# Nanobody variants against an Actinomycetes YlxR domain-containing protein

Target, the YlxR domain-containing protein: MARGRAVPRRTCVGCRICTTKSDLLRLVVVEGSVVPDPRGRLPGRGASLHPDLACLELAERRRAFPRAFRRAGPLEVRTLRQWLESQQDGS

Starting nanobody, numbered sequentially along the chain: QVQLQESGGGLVQPGGSLRLSCAASGFTSDTPFDYWVRQAPEKGLEWVSVIWTNGGATYYADSVKGRFTVSRDNAKNTLYLQMNSLKPEDAAQYYCAKLLPTSSNTGKAVRGQGTQVTVSS

The two are predicted to dock like this:
């Protein structure tokens, strides 16, 4: 599979579309919660999500977060949901 | 070496107010993510509030939204939680926390010893 050498790509855990890493929000788990890492500076295992509520809903419906983070059971997403809502309002 | 010290807890009547402080030492103010969690007896750890330092974005648990306000004074390296209209269900040990990188590229949550909030009539 040919890949662009200058631009890393990642797969959104919600919609499963592979796209440019810069178009996706990195997520990590902190104390049982999925939290956004928009600058990519937080340590830990990461997952990628389009920064919109539609992809969050898909990820929840598909139970994607426990699988992506190799964790048992559901993870809390309220922090991420509120963050996404604040970004869509233009803050 | 990072150290956090919570203060401002105490006993208050329902409807009262408290202001928690979290003084941090031993690190730069360039951490992007500060938070408050709480733990009540027989309950798991609950996220209370988060503040992202560069964007001003905040999160509040539904149970405290409209009553609690998180803020940060970057010059003093201090995180605050203003708690108004306190209810018995808010009684808990409150911790401030930061997520710090480690040399092994894993995250380490650093929390203080906590400060107790008790709400009773």
């Amino acid at each position: 599979m040919a890949r662009g050498r200058a631009v890393p790509r990642r797969t959104c855990v919600g919609c499963r579309i592979c796209t440019t890493k810069s178009d996706l929000l990195r997520l990590v788990v902190v104390e049982g919660s999925v939290v956004p890492d928009p600058r990519g500076r937080l340590p830990g295992r990461g997952a990628s999500l389009h920064p919109d509520l539609a992809c969050l809903e898909l990820a929840e419906r598909r139970r994607a977060f426990p699988r992506a983070f190799r964790r048992a059971g559901p993870l809390e997403v309220r922090t991420l949901r509120q963050w996404l809502e604040s970004q869509q309002d233009g803050s | 070496q990072v150290q956090l010290q919570e203060s401002g807890g105490g006993l208050v009547q329902p409807g009262g107010s408290l202001r928690l402080s979290c003084a941090a030492s031993g690190f730069t103010s360039d951490t992007p993510f500060d938070y408050w969690v709480r733990q009540a007896p027989e309950k798991g750890l609950e996220w209370v509030s988060v503040i992202w330092t560069n964007g001003g974005a905040t999160y509040y648990a539904d149970s405290v939204k409209g009553r609690f306000t998180v803020s940060r004074d970057n010059a003093k390296n201090t995180l605050y939680l203003q708690m108004n209209s306190l209810k018995p269900e808010d009684a808990a040990q409150y911790y401030c926390a930061k997520l710090l990188p480690t040399s092994s590229n894993t995250g380490k949550a650093v929390r203080g010893q906590g400060t107790q909030v008790t709400v009773s009539s």

All structures and binding effects described here came from computation rather than measurement.

## P101->V

The CDR3 mutation P101->V underperformed the starting design in silico. It exchanged a rigid proline for a branched hydrophobic residue, but neither nanobody could be placed reliably on the target, so contacts offered no explanation. The starting design remained the reference.

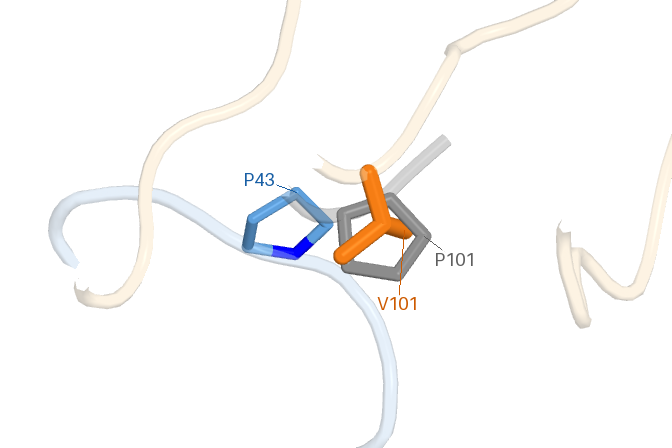
P101->V beside target P43, with the old side chain in gray, the new one in orange and target residues in blue. These views use one predicted model apiece and draw its polar contacts as dashes; some don't hold up in repeat predictions, and the text doesn't count them.

## N54->D

With N54->D in CDR2, the candidate outperformed the reference in silico and replaced it. A defined pose emerged, in which D54 packed against target R39, made a backbone hydrogen bond to it and formed a salt bridge with target R41. Aspartate is about the size of asparagine, so the gain probably came from bringing negative charge to this arginine-bearing loop.

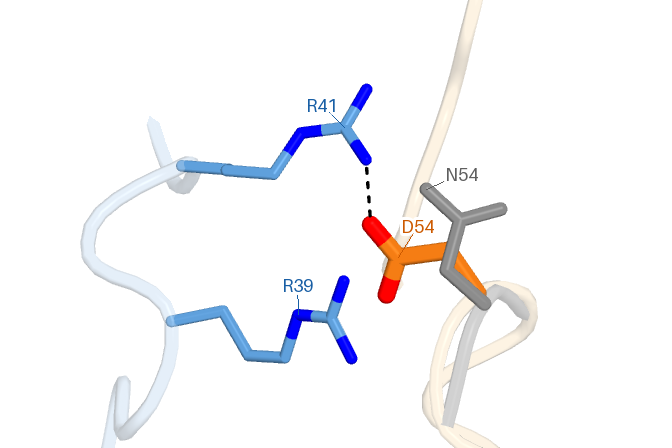
N54->D with target R39 and R41, the old binder superimposed on the new pose.

## P32->W

In CDR1, P32->W underperformed by a wide computed margin. The proline had rested against target R41 and L42, whereas the tryptophan candidate had no dependable pose. The large indole may not have fitted against that loop.

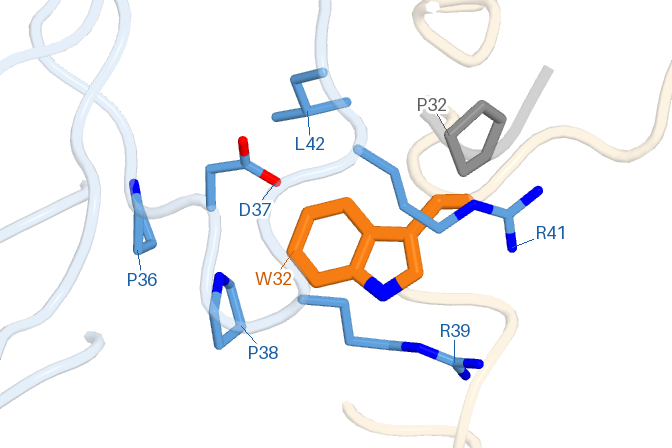
P32->W near target D37, R39, R41 and L42.

## Y59->S

The CDR2 mutation Y59->S also underperformed severely in silico. The tyrosine had lain against target helix residues T79 and Q82, and with serine the binding mode became uncertain. Serine retains a hydroxyl but probably could not replace the ring's packing surface.

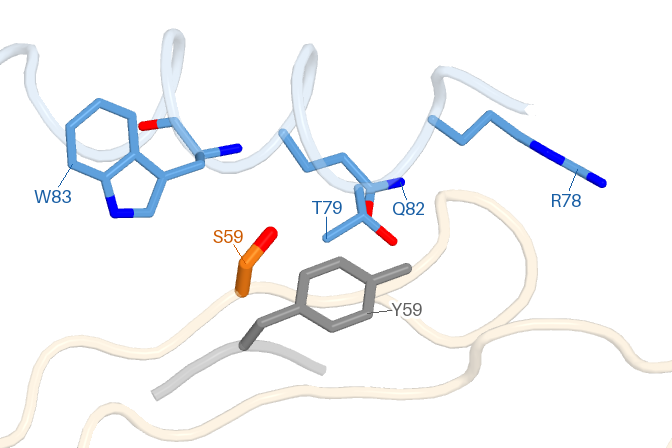
Y59->S facing target R78, T79, Q82 and W83.

## P32->E

P32->E performed on a par with the reference in silico and was not retained. The glutamate kept proline's contacts with target R41 and L42, reached R39 and formed a salt bridge with R41. It also sat close to the target's negatively charged D37, where repulsion may have cancelled the benefit.

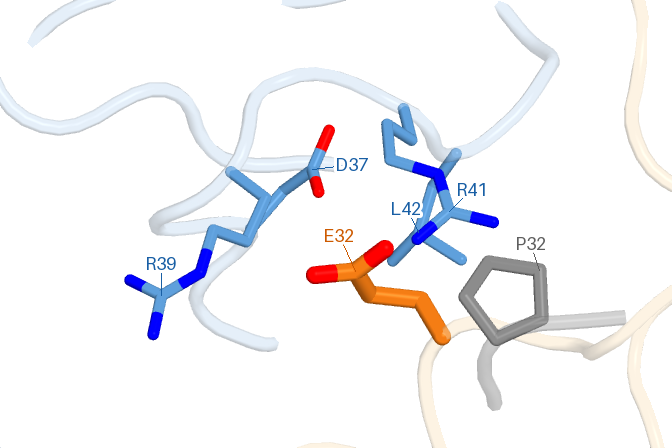
P32->E among target D37, R39, R41 and L42.

## Y35->K and D54->Y

Combining Y35->K in CDR1 with D54->Y gave a candidate that greatly underperformed in silico. In the reference, Y35 packed against target V30 and E31 and hydrogen-bonded to E31, while D54 engaged target R39 and R41. No reliable pose remained, although lysine could in principle pair with E31. Either mutation may have been responsible.

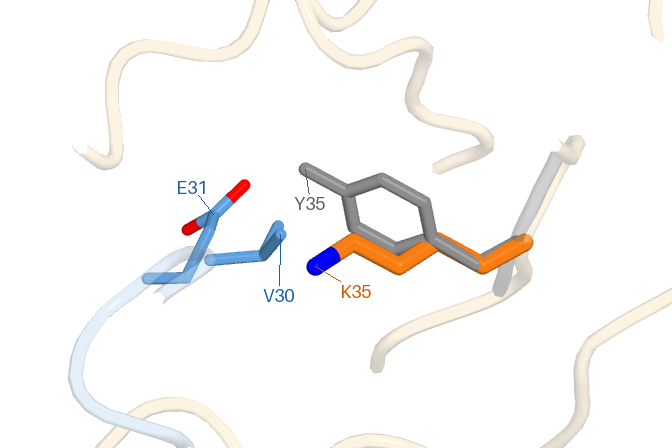
Y35->K with target V30 and E31, the candidate overlaid on the reference pose.

## D54->G and P101->V

The pair D54->G and P101->V fell far below the reference in silico. Glycine removed the carboxylate that had paired with target R41, and valine replaced a proline lying against target P43. The resulting pose was uncertain. Loss of the charge was a plausible cause, though the two effects were not separated.

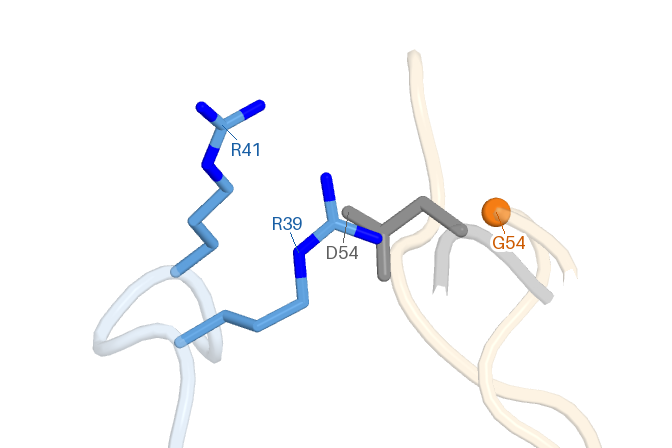
D54->G beside target R39 and R41.

## F33->Y and N105->G

Together, F33->Y in CDR1 and N105->G in CDR3 underperformed heavily in silico. F33 had occupied a hydrophobic patch formed by target V30, V35 and L42, while N105 only grazed target G44. The candidate could not be placed with confidence. A hydroxyl in that patch or a more flexible CDR3 could each have been costly.

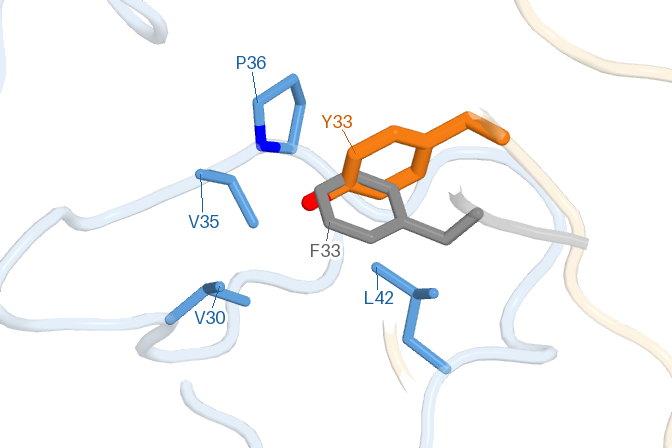
F33->Y with target V30, V35, P36 and L42.

## L99->V and A109->H

The candidate carrying L99->V and A109->H, both in CDR3, strongly underperformed in silico. L99 had contacted target V30 and P43, and A109 had sat against target E31. With no settled pose afterwards, the cause was unclear: valine may have been too short, or histidine too bulky.

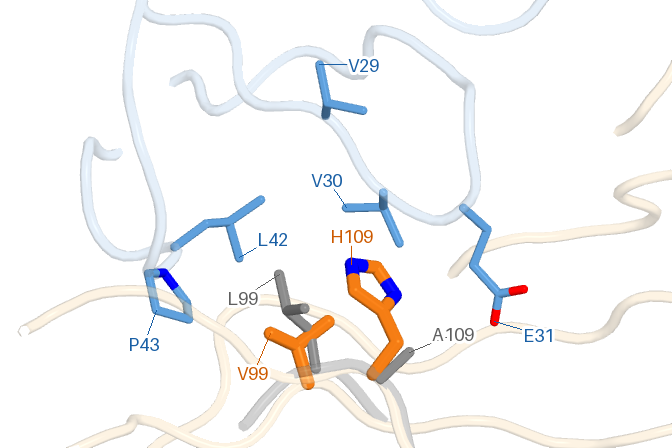
L99->V and A109->H near target V30, E31, L42 and P43, the candidate overlaid on the reference pose.

## L99->I and L100->Y

The adjacent CDR3 mutations L99->I and L100->Y underperformed the reference in silico. Isoleucine changed the branching of the side chain that had met target V30 and P43, and tyrosine enlarged one that had only brushed P43. The pose became uncertain, and neither change could be singled out.

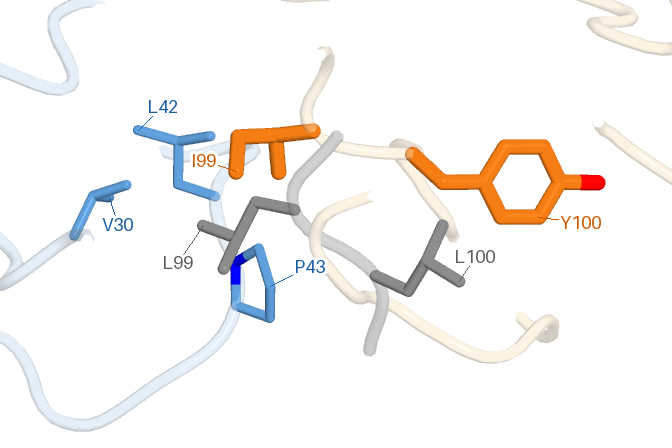
L99->I and L100->Y with target V30, L42 and P43.

## W52->L and A109->N

A large computed decline followed W52->L in CDR2 combined with A109->N. W52 had packed against target P36 and hydrogen-bonded to its backbone, a bond that leucine's side chain cannot make. Asparagine put a larger, polar group where alanine had met target E31. Either change could have accounted for the lack of a clear pose.

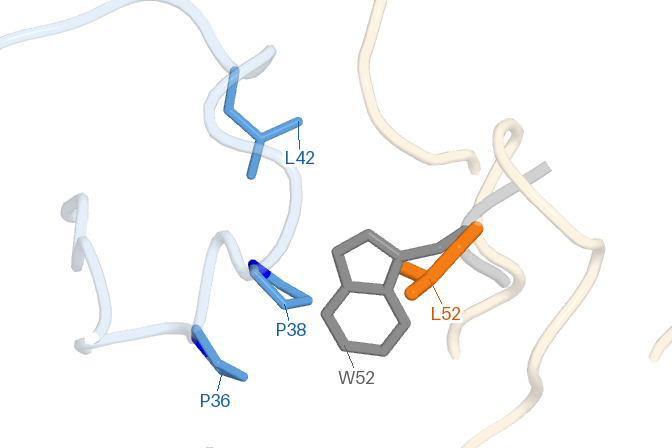
W52->L near target P36, P38 and L42, the candidate superimposed on the reference pose.

## G107->L

G107->L in CDR3 roughly matched the reference in silico and was not carried forward. Glycine had made only glancing contact with target P43 and G44, whereas leucine packed against L42 and P43. Elsewhere, binder D30 lost its salt bridge with target R41, and binder L99 lost contact with P43, which may have offset the new packing.

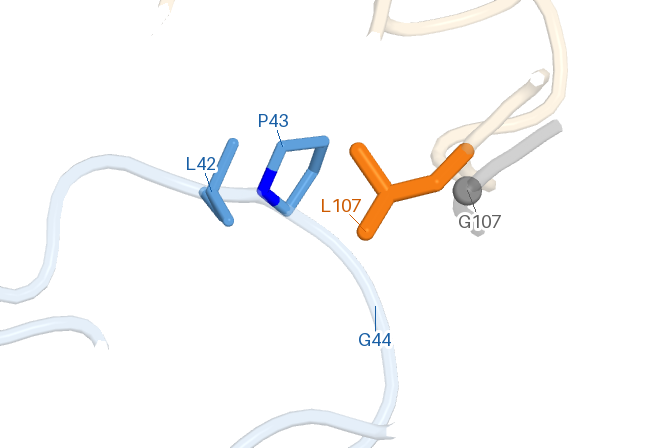
G107->L beside target L42, P43 and G44.

## G107->V

G107->V outperformed the reference by a wide margin in silico and joined N54->D in the new reference. Valine packed against target P43, while binder W52 gained contact with target P38 and binder L99 shifted from target P43 to L42. Binder D30 lost its salt bridge with target R41, and binder F33 its contact with L42.

Since leucine had brought no gain, hydrophobicity alone seemed an insufficient explanation. The shorter, beta-branched valine may have stiffened CDR3 and let other side chains settle more favorably.

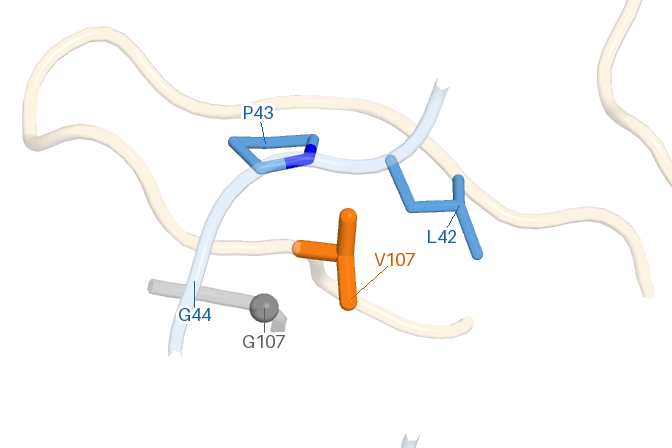
G107->V beside target L42, P43 and G44.

## A57->S and P101->V

The candidate with A57->S in CDR2 and P101->V outperformed in silico and became the reference. A57 had scarcely reached target W83, S86 and Q87, whereas the serine hydroxyl hydrogen-bonded to Q87. V101 packed against target P43, which proline had only skimmed in the preceding reference. Binder N105 exchanged a backbone hydrogen bond with target G44 for packing against P43.

Serine was never tested alone, and P101->V had underperformed in a different background, so the gain could not be assigned to either.

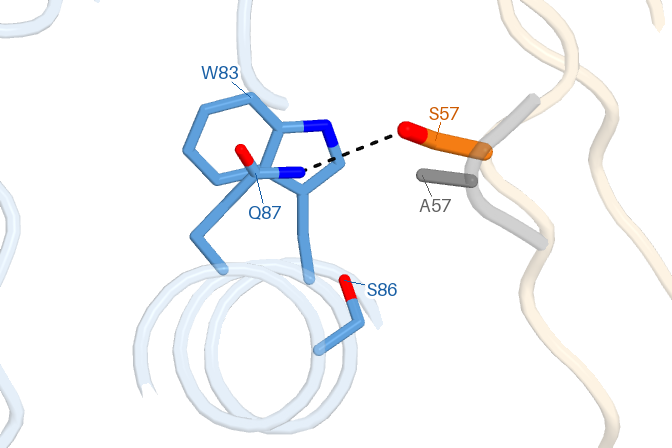
A57->S facing target W83, S86 and Q87.

## W52->F and N105->G

Against this reference, W52->F with N105->G underperformed sharply in silico. W52 had contacted target V35, P36, P38, T79 and W83 and hydrogen-bonded to the P36 backbone, while N105 lay against target P43. The candidate lacked a reliable pose. Phenylalanine is smaller and has no ring NH, and glycine has no side chain to pack, so both may have contributed.

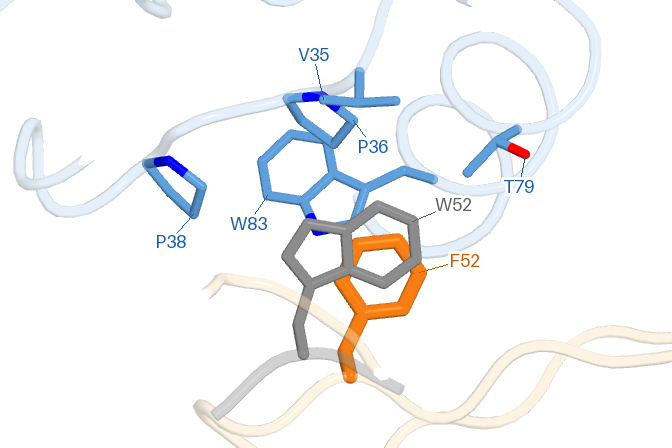
W52->F among target V35, P36, P38, T79 and W83.

## P32->Y

The single mutation P32->Y greatly underperformed in silico. Proline had been packed against target D37 and L42, and tyrosine left the pose unresolved. Taken with the tryptophan and glutamate results, this suggested room for a flexible chain but not for a bulky aromatic ring.

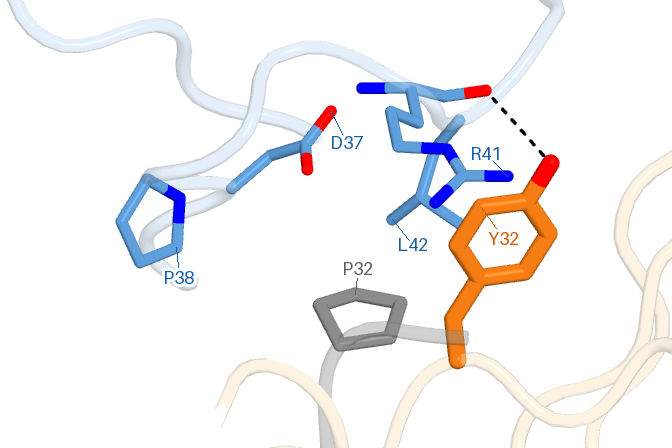
P32->Y near target D37, P38, R41 and L42.

## Y59->S and N105->M

Pairing Y59->S with N105->M left the candidate far behind the reference in silico. Tyrosine had covered target R78, T79 and Q82, but serine reached only Q82. Methionine preserved the contact with target P43. Binder W52 also lost its packing against target V35 and P38 and its hydrogen bond to P36. Given its earlier effect alone, Y59->S was the likelier cause, although methionine was not tested separately.

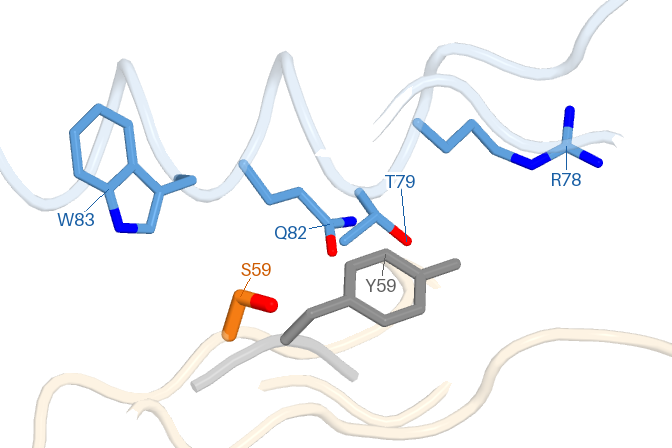
Y59->S with target R78, T79, Q82 and W83.

## P32->Y and T53->I

P32->Y combined with T53->I in CDR2 underperformed severely in silico. P32 had rested on target D37 and L42, T53 had no persistent target contact, and the candidate had no well-defined pose. P32->Y alone had already caused a large decline, and isoleucine did not rescue it.

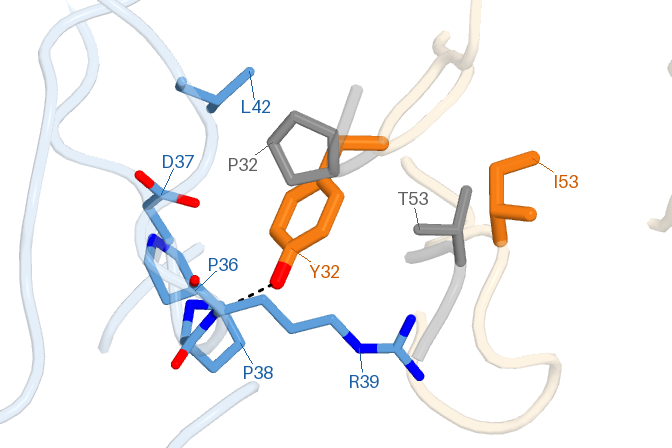
P32->Y and T53->I with target P36, D37, P38, R39 and L42.

## The final design and what the predictions favor

The best design carried N54->D, A57->S, P101->V and G107->V. It far outperformed the starting design in silico, and its interface was predicted with moderate confidence.

Final nanobody: QVQLQESGGGLVQPGGSLRLSCAASGFTSDTPFDYWVRQAPEKGLEWVSVIWTDGGSTYYADSVKGRFTVSRDNAKNTLYLQMNSLKPEDAAQYYCAKLLVTSSNTVKAVRGQGTQVTVSS

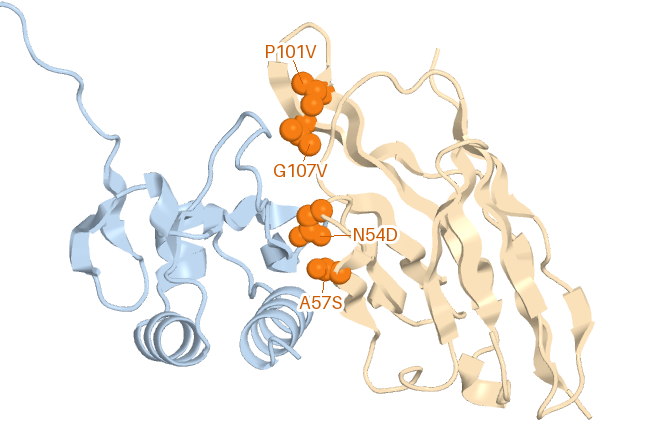
The final complex, with the target in pale blue, the binder in pale orange and side chains that differ from the start as orange spheres.

The predictions favored an aromatic core on the binder. W52 spanned the target's strand, loop and helix and hydrogen-bonded to the P36 backbone. Binder Y59 lay along the helix, supported by hydrogen bonds from S57 to target Q87 and from the Y60 backbone to target Q82. Binder F33, Y35 and framework W47 gathered around target V30, with Y35 hydrogen-bonding to target E31 and W47 to target S33. E31 also met the binder's small A109 and formed a salt bridge with framework R111.

At target L42 and P43, the predictions favored mostly aliphatic packing from binder L99, V101 and V107, with valine preferred to glycine or leucine at 107. Aspartate was favored at binder position 54, although its contacts with target R39 and R41 were not among those of the final model.

The changes to avoid, according to the predictions, were aromatic rings at binder position 32 and shortening Y59 to serine. Replacing F33, Y35, W52, L99, L100, N105 or A109 was also disfavored, but that evidence came only from paired mutations.